# Nanobody variants against a MarR-type helix-turn-helix protein

The binder covers a surface where helices, loops and strands meet on an HTH marR-type domain-containing protein from Actinomycetes. The helices present a hydrophobic patch, an adjoining loop is rich in acidic residues, and the strands add mixed charges and a tryptophan.

Target sequence: MSHPRKNLDTLIHSPVRFSLMAALQNLEDVDFRFLAELLEVSDSTLSQSLTALSDAGLITIRKEPAGRRVRTWVGLTTEGKDAFARHLATLRAILDAGQETTPSAEPPERTTP

Starting nanobody (VHH) sequence: DVQLVESGGGLVQPGGSLRLSCAASGFTINDYVTGWFRQAPGKEREFIGAIGRLSDFTFYAISEKGRFTISRDNSKNTLYLQMNSLRPEDTAVYYCAKPERGYKVGRDDFVYWGQGTLVTVSS

Co-folded model of the target and the binder:
Amino acid sequence: MSHPRKNLDTLIHSPVRFSLMAALQNLEDVDFRFLAELLEVSDSTLSQSLTALSDAGLITIRKEPAGRRVRTWVGLTTEGKDAFARHLATLRAILDAGQETTPSAEPPERTTP
Amino acid sequence: DVQLVESGGGLVQPGGSLRLSCAASGFTINDYVTGWFRQAPGKEREFIGAIGRLSDFTFYAISEKGRFTISRDNSKNTLYLQMNSLRPEDTAVYYCAKPERGYKVGRDDFVYWGQGTLVTVSS
């Protein structure tokens, strides 16, 4: 790979999905309503994001009875944890590449091959 | 016995600052996600923010917009809420809370609460 940005996980690299993965990494299992509150998104936006991540195998979605209601719990899979860690490493590599100085410049030389 | 005791509330003018404390006993505070809630008269309890159990990672409800900061002193088994730029709308009873389990977080899973401390913001 010539530039580290080519290793970005485009599924994770969106404002909502990145924030969602970060919350799950740090809070472990979070219910749907609390997650929507923390991320400041509508239920439909959260549901769409969860569906995309679940379809990719990065999160689990579990429904549990809670009296007359059903609670939806969201957590990272092992694959999700690994994918998030790789995404963070890629972001770090991009930062490092952007901070590199140009190689030392040599004066142009008139040379013959 | 699990106990949470909030303190530091009082009367403050708009634009002022307060620091609330939550002394925990009967459990080790950094084994749980712990957080702050508030309840204004006639309203449901509103989530303010929380701090993670495995790290000092903090997260906040949108309505706070960076005015509030949660911190923890593990050696004192105490949770803090620093409130700045206070407004009359911040008038409420403030509670700290912990869930039954440290790793499973939902709004309704905060089941241990203190008695609360009153913050009044008025000129």

All structures and binding outcomes here are computed, and none is measured. Numbering is sequential along each chain rather than by an antibody scheme. Residues belong to the binder unless marked as the target's.

In the starting design, the hydrophobic patch of target L27, F34 and L38 meets V33, F47, F59, V105 and F110. In CDR3, Y103 and V105 form backbone hydrogen bonds with the acidic loop, which runs from target E28 to D31. Salt bridges join R53 to target E28, K104 to target E64, R107 to target E37 and D109 to target R71.

## Variant 1: Y103N+D108E

With Y103N+D108E, both in CDR3, the modelled interface improves over the starting design. N103 does what the tyrosine did, resting against target E28 and keeping the backbone hydrogen bond to target D29. D108 has no steady contact, whereas E108 forms salt bridges with target R69 and R71, despite approaching the like charge of target D31. L54 also gains contact with target E28.

The longer reach of glutamate is a plausible cause, although the two mutations are not tested separately. Both are carried forward as the running best.

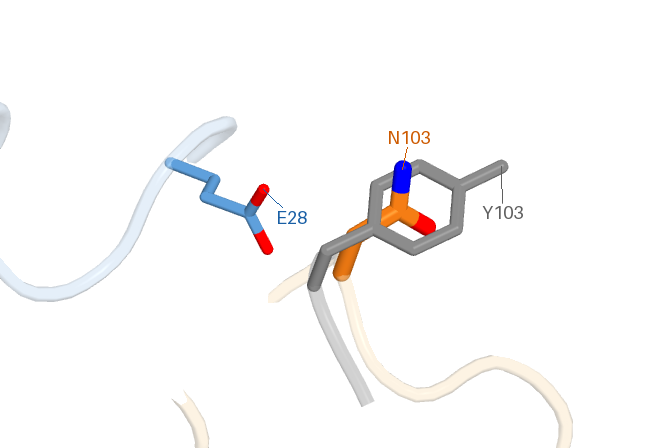
Y103N beside target E28, with the old side chain in gray, the new one in orange and the target in blue. Only one of the repeated predictions is pictured each time, with dashes for its possible hydrogen bonds; only those that persist from model to model count as bonds in the text.

## Variant 2: G102K

G102K improves the modelled interface and joins the running best. This CDR3 position only grazes target E28, as either glycine or lysine, and the one new feature is that R101 comes near the like charge of target R71. An added positive charge may suit the acidic loop, but the contacts do not explain the gain.

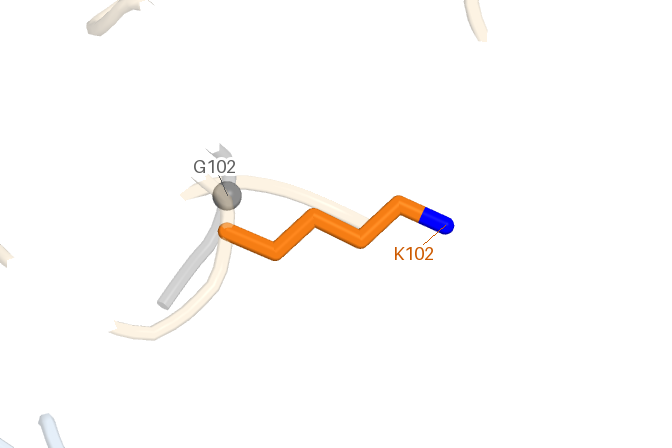
G102K, with no target residue close enough to be drawn.

## Variant 3: K104R

K104R leaves the modelled interface about the same. The CDR3 lysine pairs with target E64 and lies against target W73. Arginine keeps both contacts and adds a salt bridge to target D29, but also sits near the positive target R62. The attraction and repulsion may cancel. The running best keeps K104.

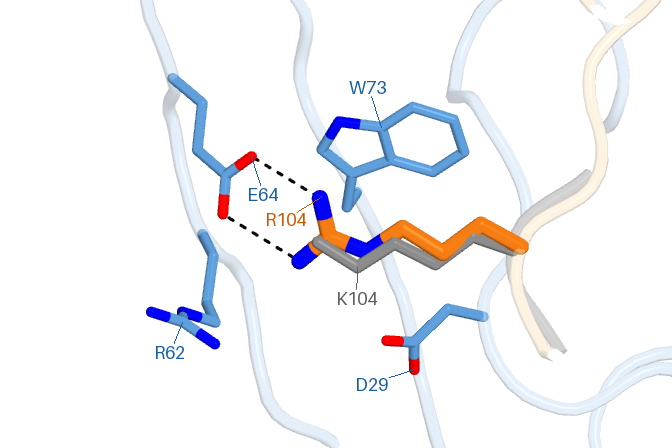
K104R among target D29, R62, E64 and W73.

## Variant 4: V105P

The modelled interface deteriorates sharply with V105P. Valine touches target F34 while its backbone hydrogen-bonds to the backbone of target D29 and D31. The proline variant cannot be placed on the target with confidence. Proline has no amide hydrogen to donate and restricts the chain's shape, so it probably disrupts this backbone pairing. V105 stays.

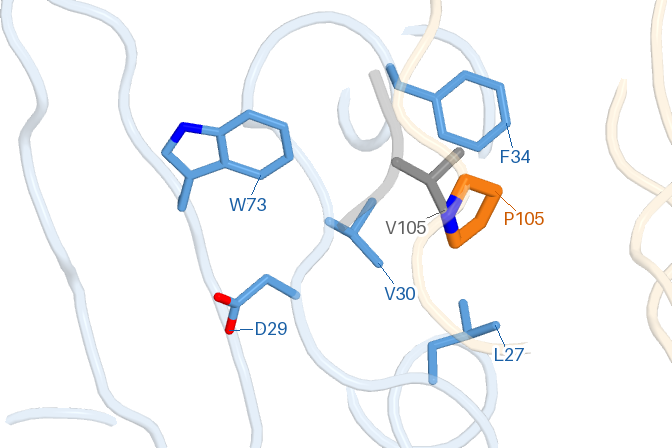
V105P with target L27, D29, V30, F34 and W73.

## Variant 5: G106I+D109I

G106I+D109I causes a large deterioration of the modelled interface and is dropped. In the running best, G106 lies just within reach of target D31, F34, R71 and W73, while D109 bridges to target R71 near target D31. The variant has no reliable binding geometry. Isoleucine may crowd the space at 106, and it removes the charge at 109, but the share of each is unknown.

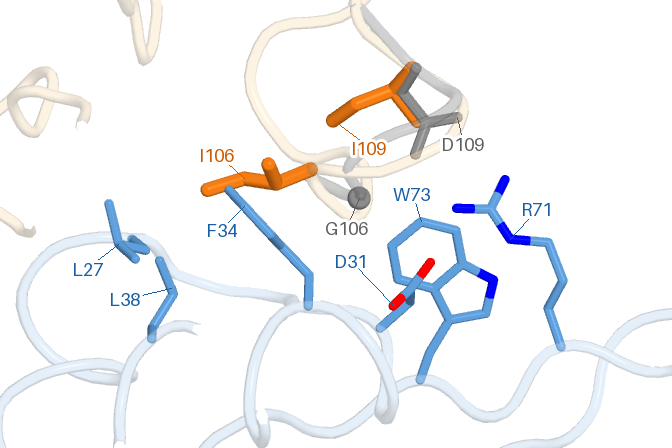
G106I+D109I laid onto the earlier design's pose, with target L27, D31, F34, L38, R71 and W73.

## Variant 6: R107P

Under R107P, the modelled interface deteriorates. This CDR3 arginine both leans on target F34 and forms a salt bridge with target E37. Proline keeps only the contact with the ring, and a new contact between V105 and target L27 does not compensate. The lost charge pair is the likely cost, perhaps along with a stiffer backbone. R107 is retained.

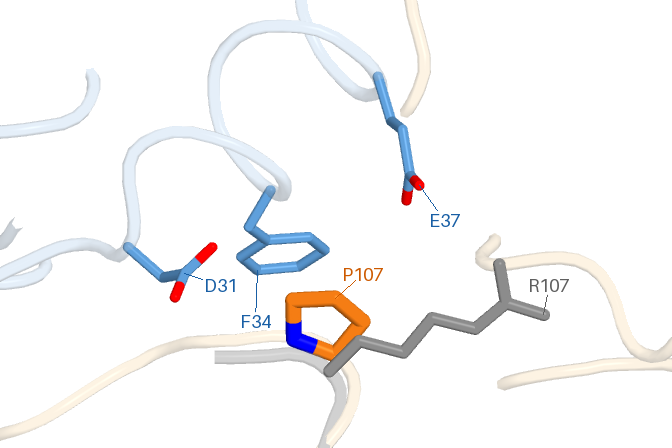
R107P next to target D31, F34 and E37.

## Variant 7: L54N+K104R

The modelled interface is essentially unchanged by L54N+K104R. In CDR2, N54 gives up the contact that leucine makes with target E28. R104 behaves as it does alone, adding target D29 as a partner while approaching target R62. Since K104R alone is also neutral, the L54 contact appears to matter little. Neither mutation is kept.

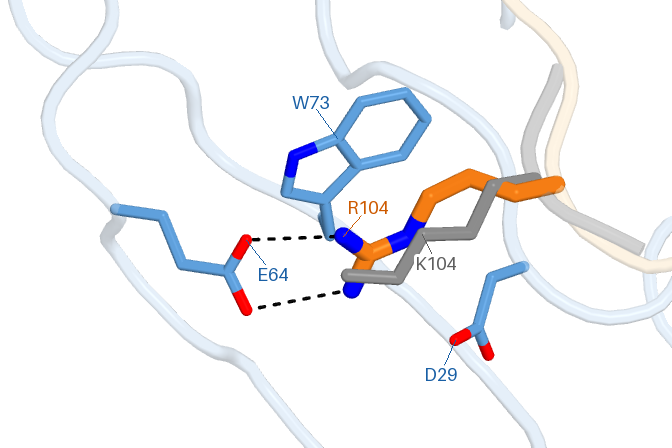
K104R with target D29, E64 and W73.

## Variant 8: G52A

G52A, in CDR2, improves the modelled interface and becomes part of the running best. Like glycine, alanine makes only marginal contact with target N26 and L27. The differences lie elsewhere: K104 gains a salt bridge to target D29, while V33, F47 and L54 lose their contacts with target L27, L38 and E28, respectively.

These shifts offer no clear explanation. The methyl group may fill a small gap or steady CDR2, since alanine allows fewer backbone conformations than glycine.

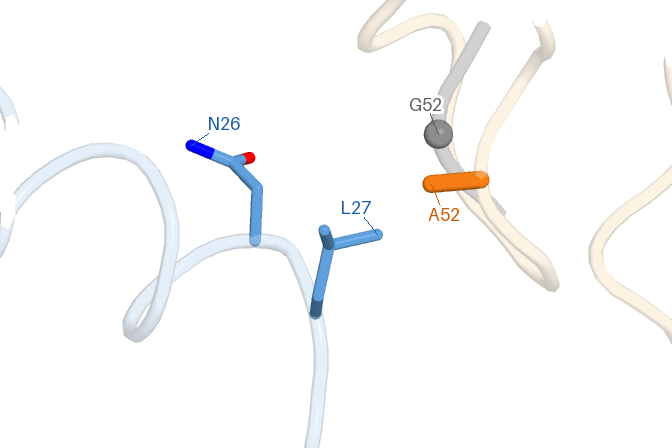
G52A beside target N26 and L27.

## Variant 9: V105I+D109K

With V105I+D109K, the modelled interface deteriorates severely, and the running best stands. V105 pairs with the backbone of the acidic loop and D109 with target R71, but the variant yields no trustworthy pose to compare. Isoleucine adds just one carbon, whereas lysine puts a positive charge where an acid faced an arginine. The reversal is chemically the likelier cause, though it is not isolated here.

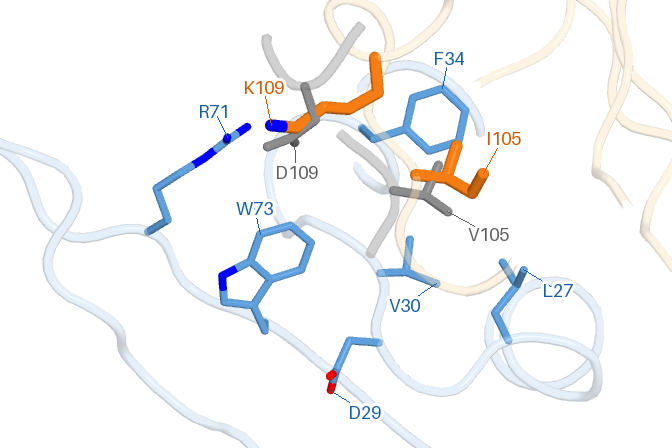
V105I+D109K with target L27, D29, V30, F34, R71 and W73.

## Variant 10: R53Y

R53Y makes the modelled interface deteriorate greatly. The salt bridge from this CDR2 arginine to target E28 becomes a hydrogen bond from tyrosine. Charge pairs in CDR3 shift too, as K104 moves from target D29 to target E64 and R101 loses its bridge to that glutamate. A neutral hydrogen bond seems a poor substitute for a positive charge beside the acidic loop. R53 stays.

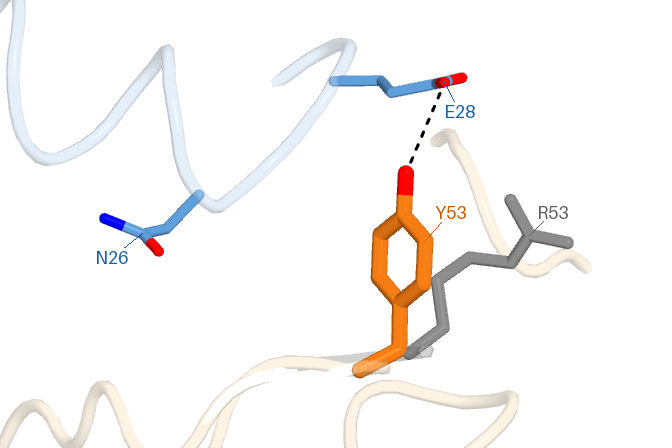
R53Y near target N26 and E28.

## Variant 11: F57P

A large deterioration of the modelled interface follows F57P, which is set aside. The CDR2 phenylalanine covers target N26 and L27, while proline holds no steady contact. F59 also loses target F34 and I62 loses target E40, although V33 and F47 regain contacts with the hydrophobic patch. Removing the ring probably uncovers the edge of that patch, and proline may also distort CDR2.

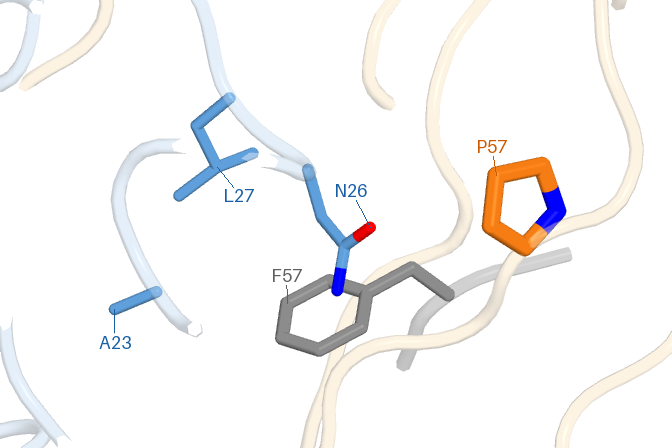
F57P with target A23, N26 and L27.

## Variant 12: R53E+F59E

The modelled interface deteriorates heavily with R53E+F59E. In the running best, R53 pairs with target E28 and F59 sits against target L27, F34 and L38. With both CDR2 residues replaced, no dependable placement emerges. Either glutamate could be responsible, since one would face another acid and the other would bring a charge onto the hydrophobic patch. Both are discarded.

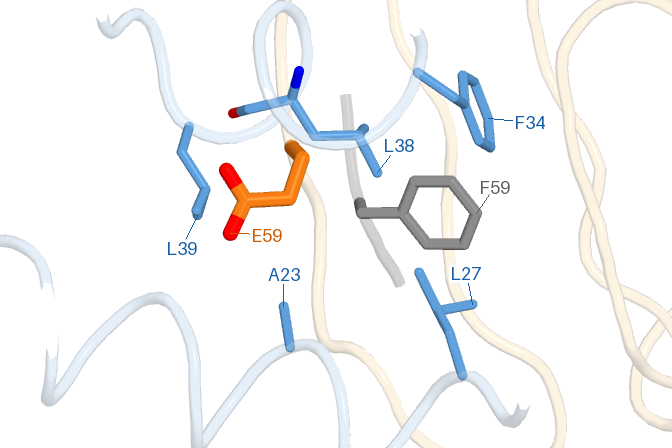
F59E with target A23, L27, F34, L38 and L39.

## Variant 13: G106W

G106W brings a steep deterioration of the modelled interface. Where glycine only skims the surface, tryptophan presses against target D31, R33, F34, R71 and W73. More contact need not mean a better fit: the bulky ring may strain CDR3, or the loop may need a backbone shape that favors glycine. Either reading also fits the variant containing G106I. The running best keeps G106.

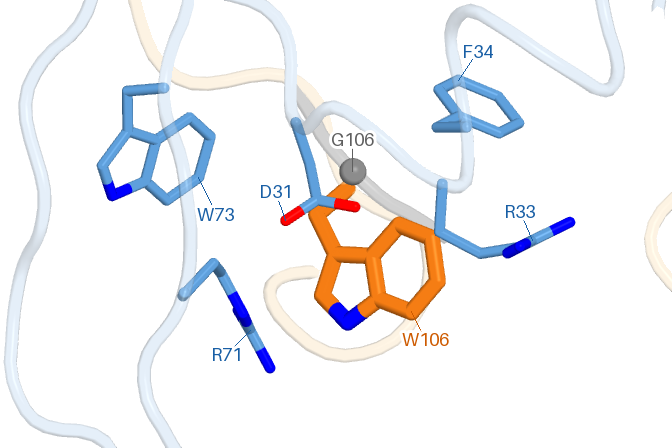
G106W among target D31, R33, F34, R71 and W73.

## Variant 14: F57Y

With F57Y, the modelled interface holds about level. Tyrosine covers target N26 and L27 just as phenylalanine does, and its hydroxyl gains no hydrogen bond to the target. Taken with F57P, this suggests that the aromatic ring is the useful feature. F57 remains.

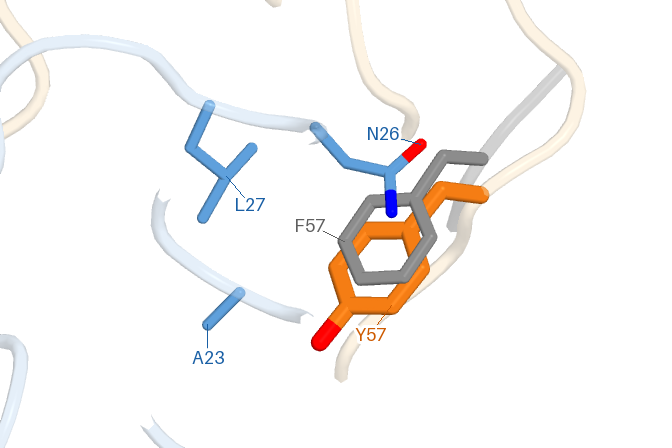
F57Y beside target A23, N26 and L27.

## Variant 15: F59M+V105Y

The modelled interface improves with F59M+V105Y, the new running best. Y105 preserves the backbone hydrogen bonds to target D29 and D31 and the contact with target F34. It also reaches target L27 and V30 and forms a hydrogen bond to the backbone of target L27. M59 keeps target L27 and L38 but gives up target F34, while F47 regains target L38.

Tyrosine appears to suit a spot where hydrophobic side chains adjoin an available backbone group, and flexible methionine may make room for it. The gain belongs to the pair.

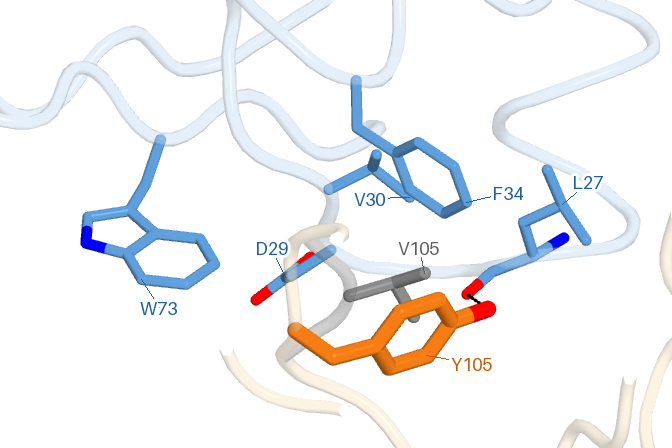
V105Y with target L27, D29, V30, F34 and W73.

## Variant 16: N103R+Y105V

After N103R+Y105V, the modelled interface deteriorates, so neither is adopted. R103 keeps the contacts of asparagine and adds a salt bridge to target E28. Valine at 105 retains the backbone pairing and target F34, but loses target V30 and both interactions with target L27. F57 loses target L27 as well. The losses around 105 plausibly outweigh the new salt bridge, though R103 may carry a cost of its own.

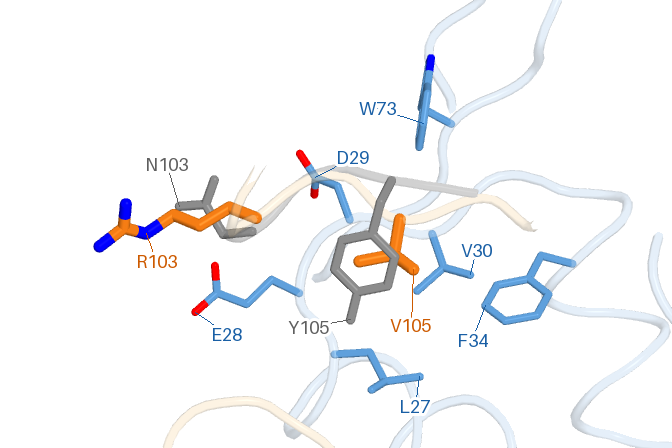
N103R+Y105V with target L27, E28, D29, V30, F34 and W73.

## The overall best design

Variant 15 is the best of the series, carrying G52A+F59M+G102K+Y103N+V105Y+D108E. Its modelled interface is greatly improved over the start and is predicted with confidence. In the final complex, A52 rests against target N26 and S55 hydrogen-bonds to the same residue.

Final sequence: DVQLVESGGGLVQPGGSLRLSCAASGFTINDYVTGWFRQAPGKEREFIGAIARLSDFTMYAISEKGRFTISRDNSKNTLYLQMNSLRPEDTAVYYCAKPERKNKYGREDFVYWGQGTLVTVSS

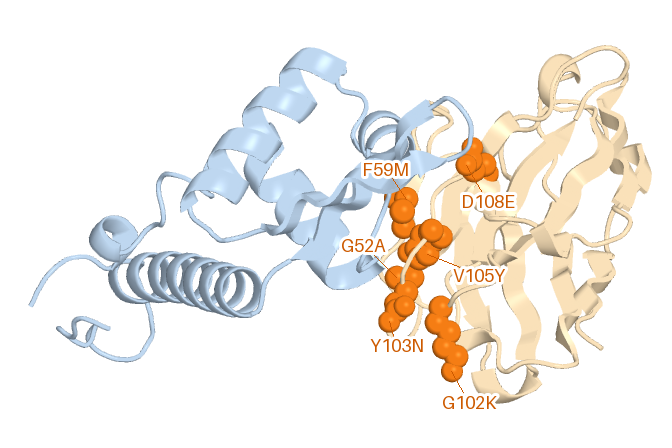
The whole final complex, with the target in pale blue, the binder in pale orange and side chains that differ from the start as orange spheres.

## What this target wants from a binder

The predictions favor a CDR3 whose backbone pairs with target D29 and D31 through positions 103 and 105, followed by glycine at 106. Over target L27, F34 and L38 they favor largely nonpolar side chains: F47, F110, an aromatic ring at 57, and methionine at 59 together with tyrosine at 105. Alanine at 52 and lysine at 102 are each preferred to glycine, for reasons the contacts leave open.

Around this core, the favored charges complement the target's. Arginine at 53 faces target E28, arginine at 107 faces target E37, and either lysine or arginine at 104 serves target E64. E108 and D109 meet the basic patch of target R69 and R71, though neither position is varied alone.

The predictions argue against proline at 57, 105 or 107, bulk at 106 and loss of the positive charge at 53. On the weaker evidence of paired mutations, they also disfavor an acid at 59 and removal of the acid at 109.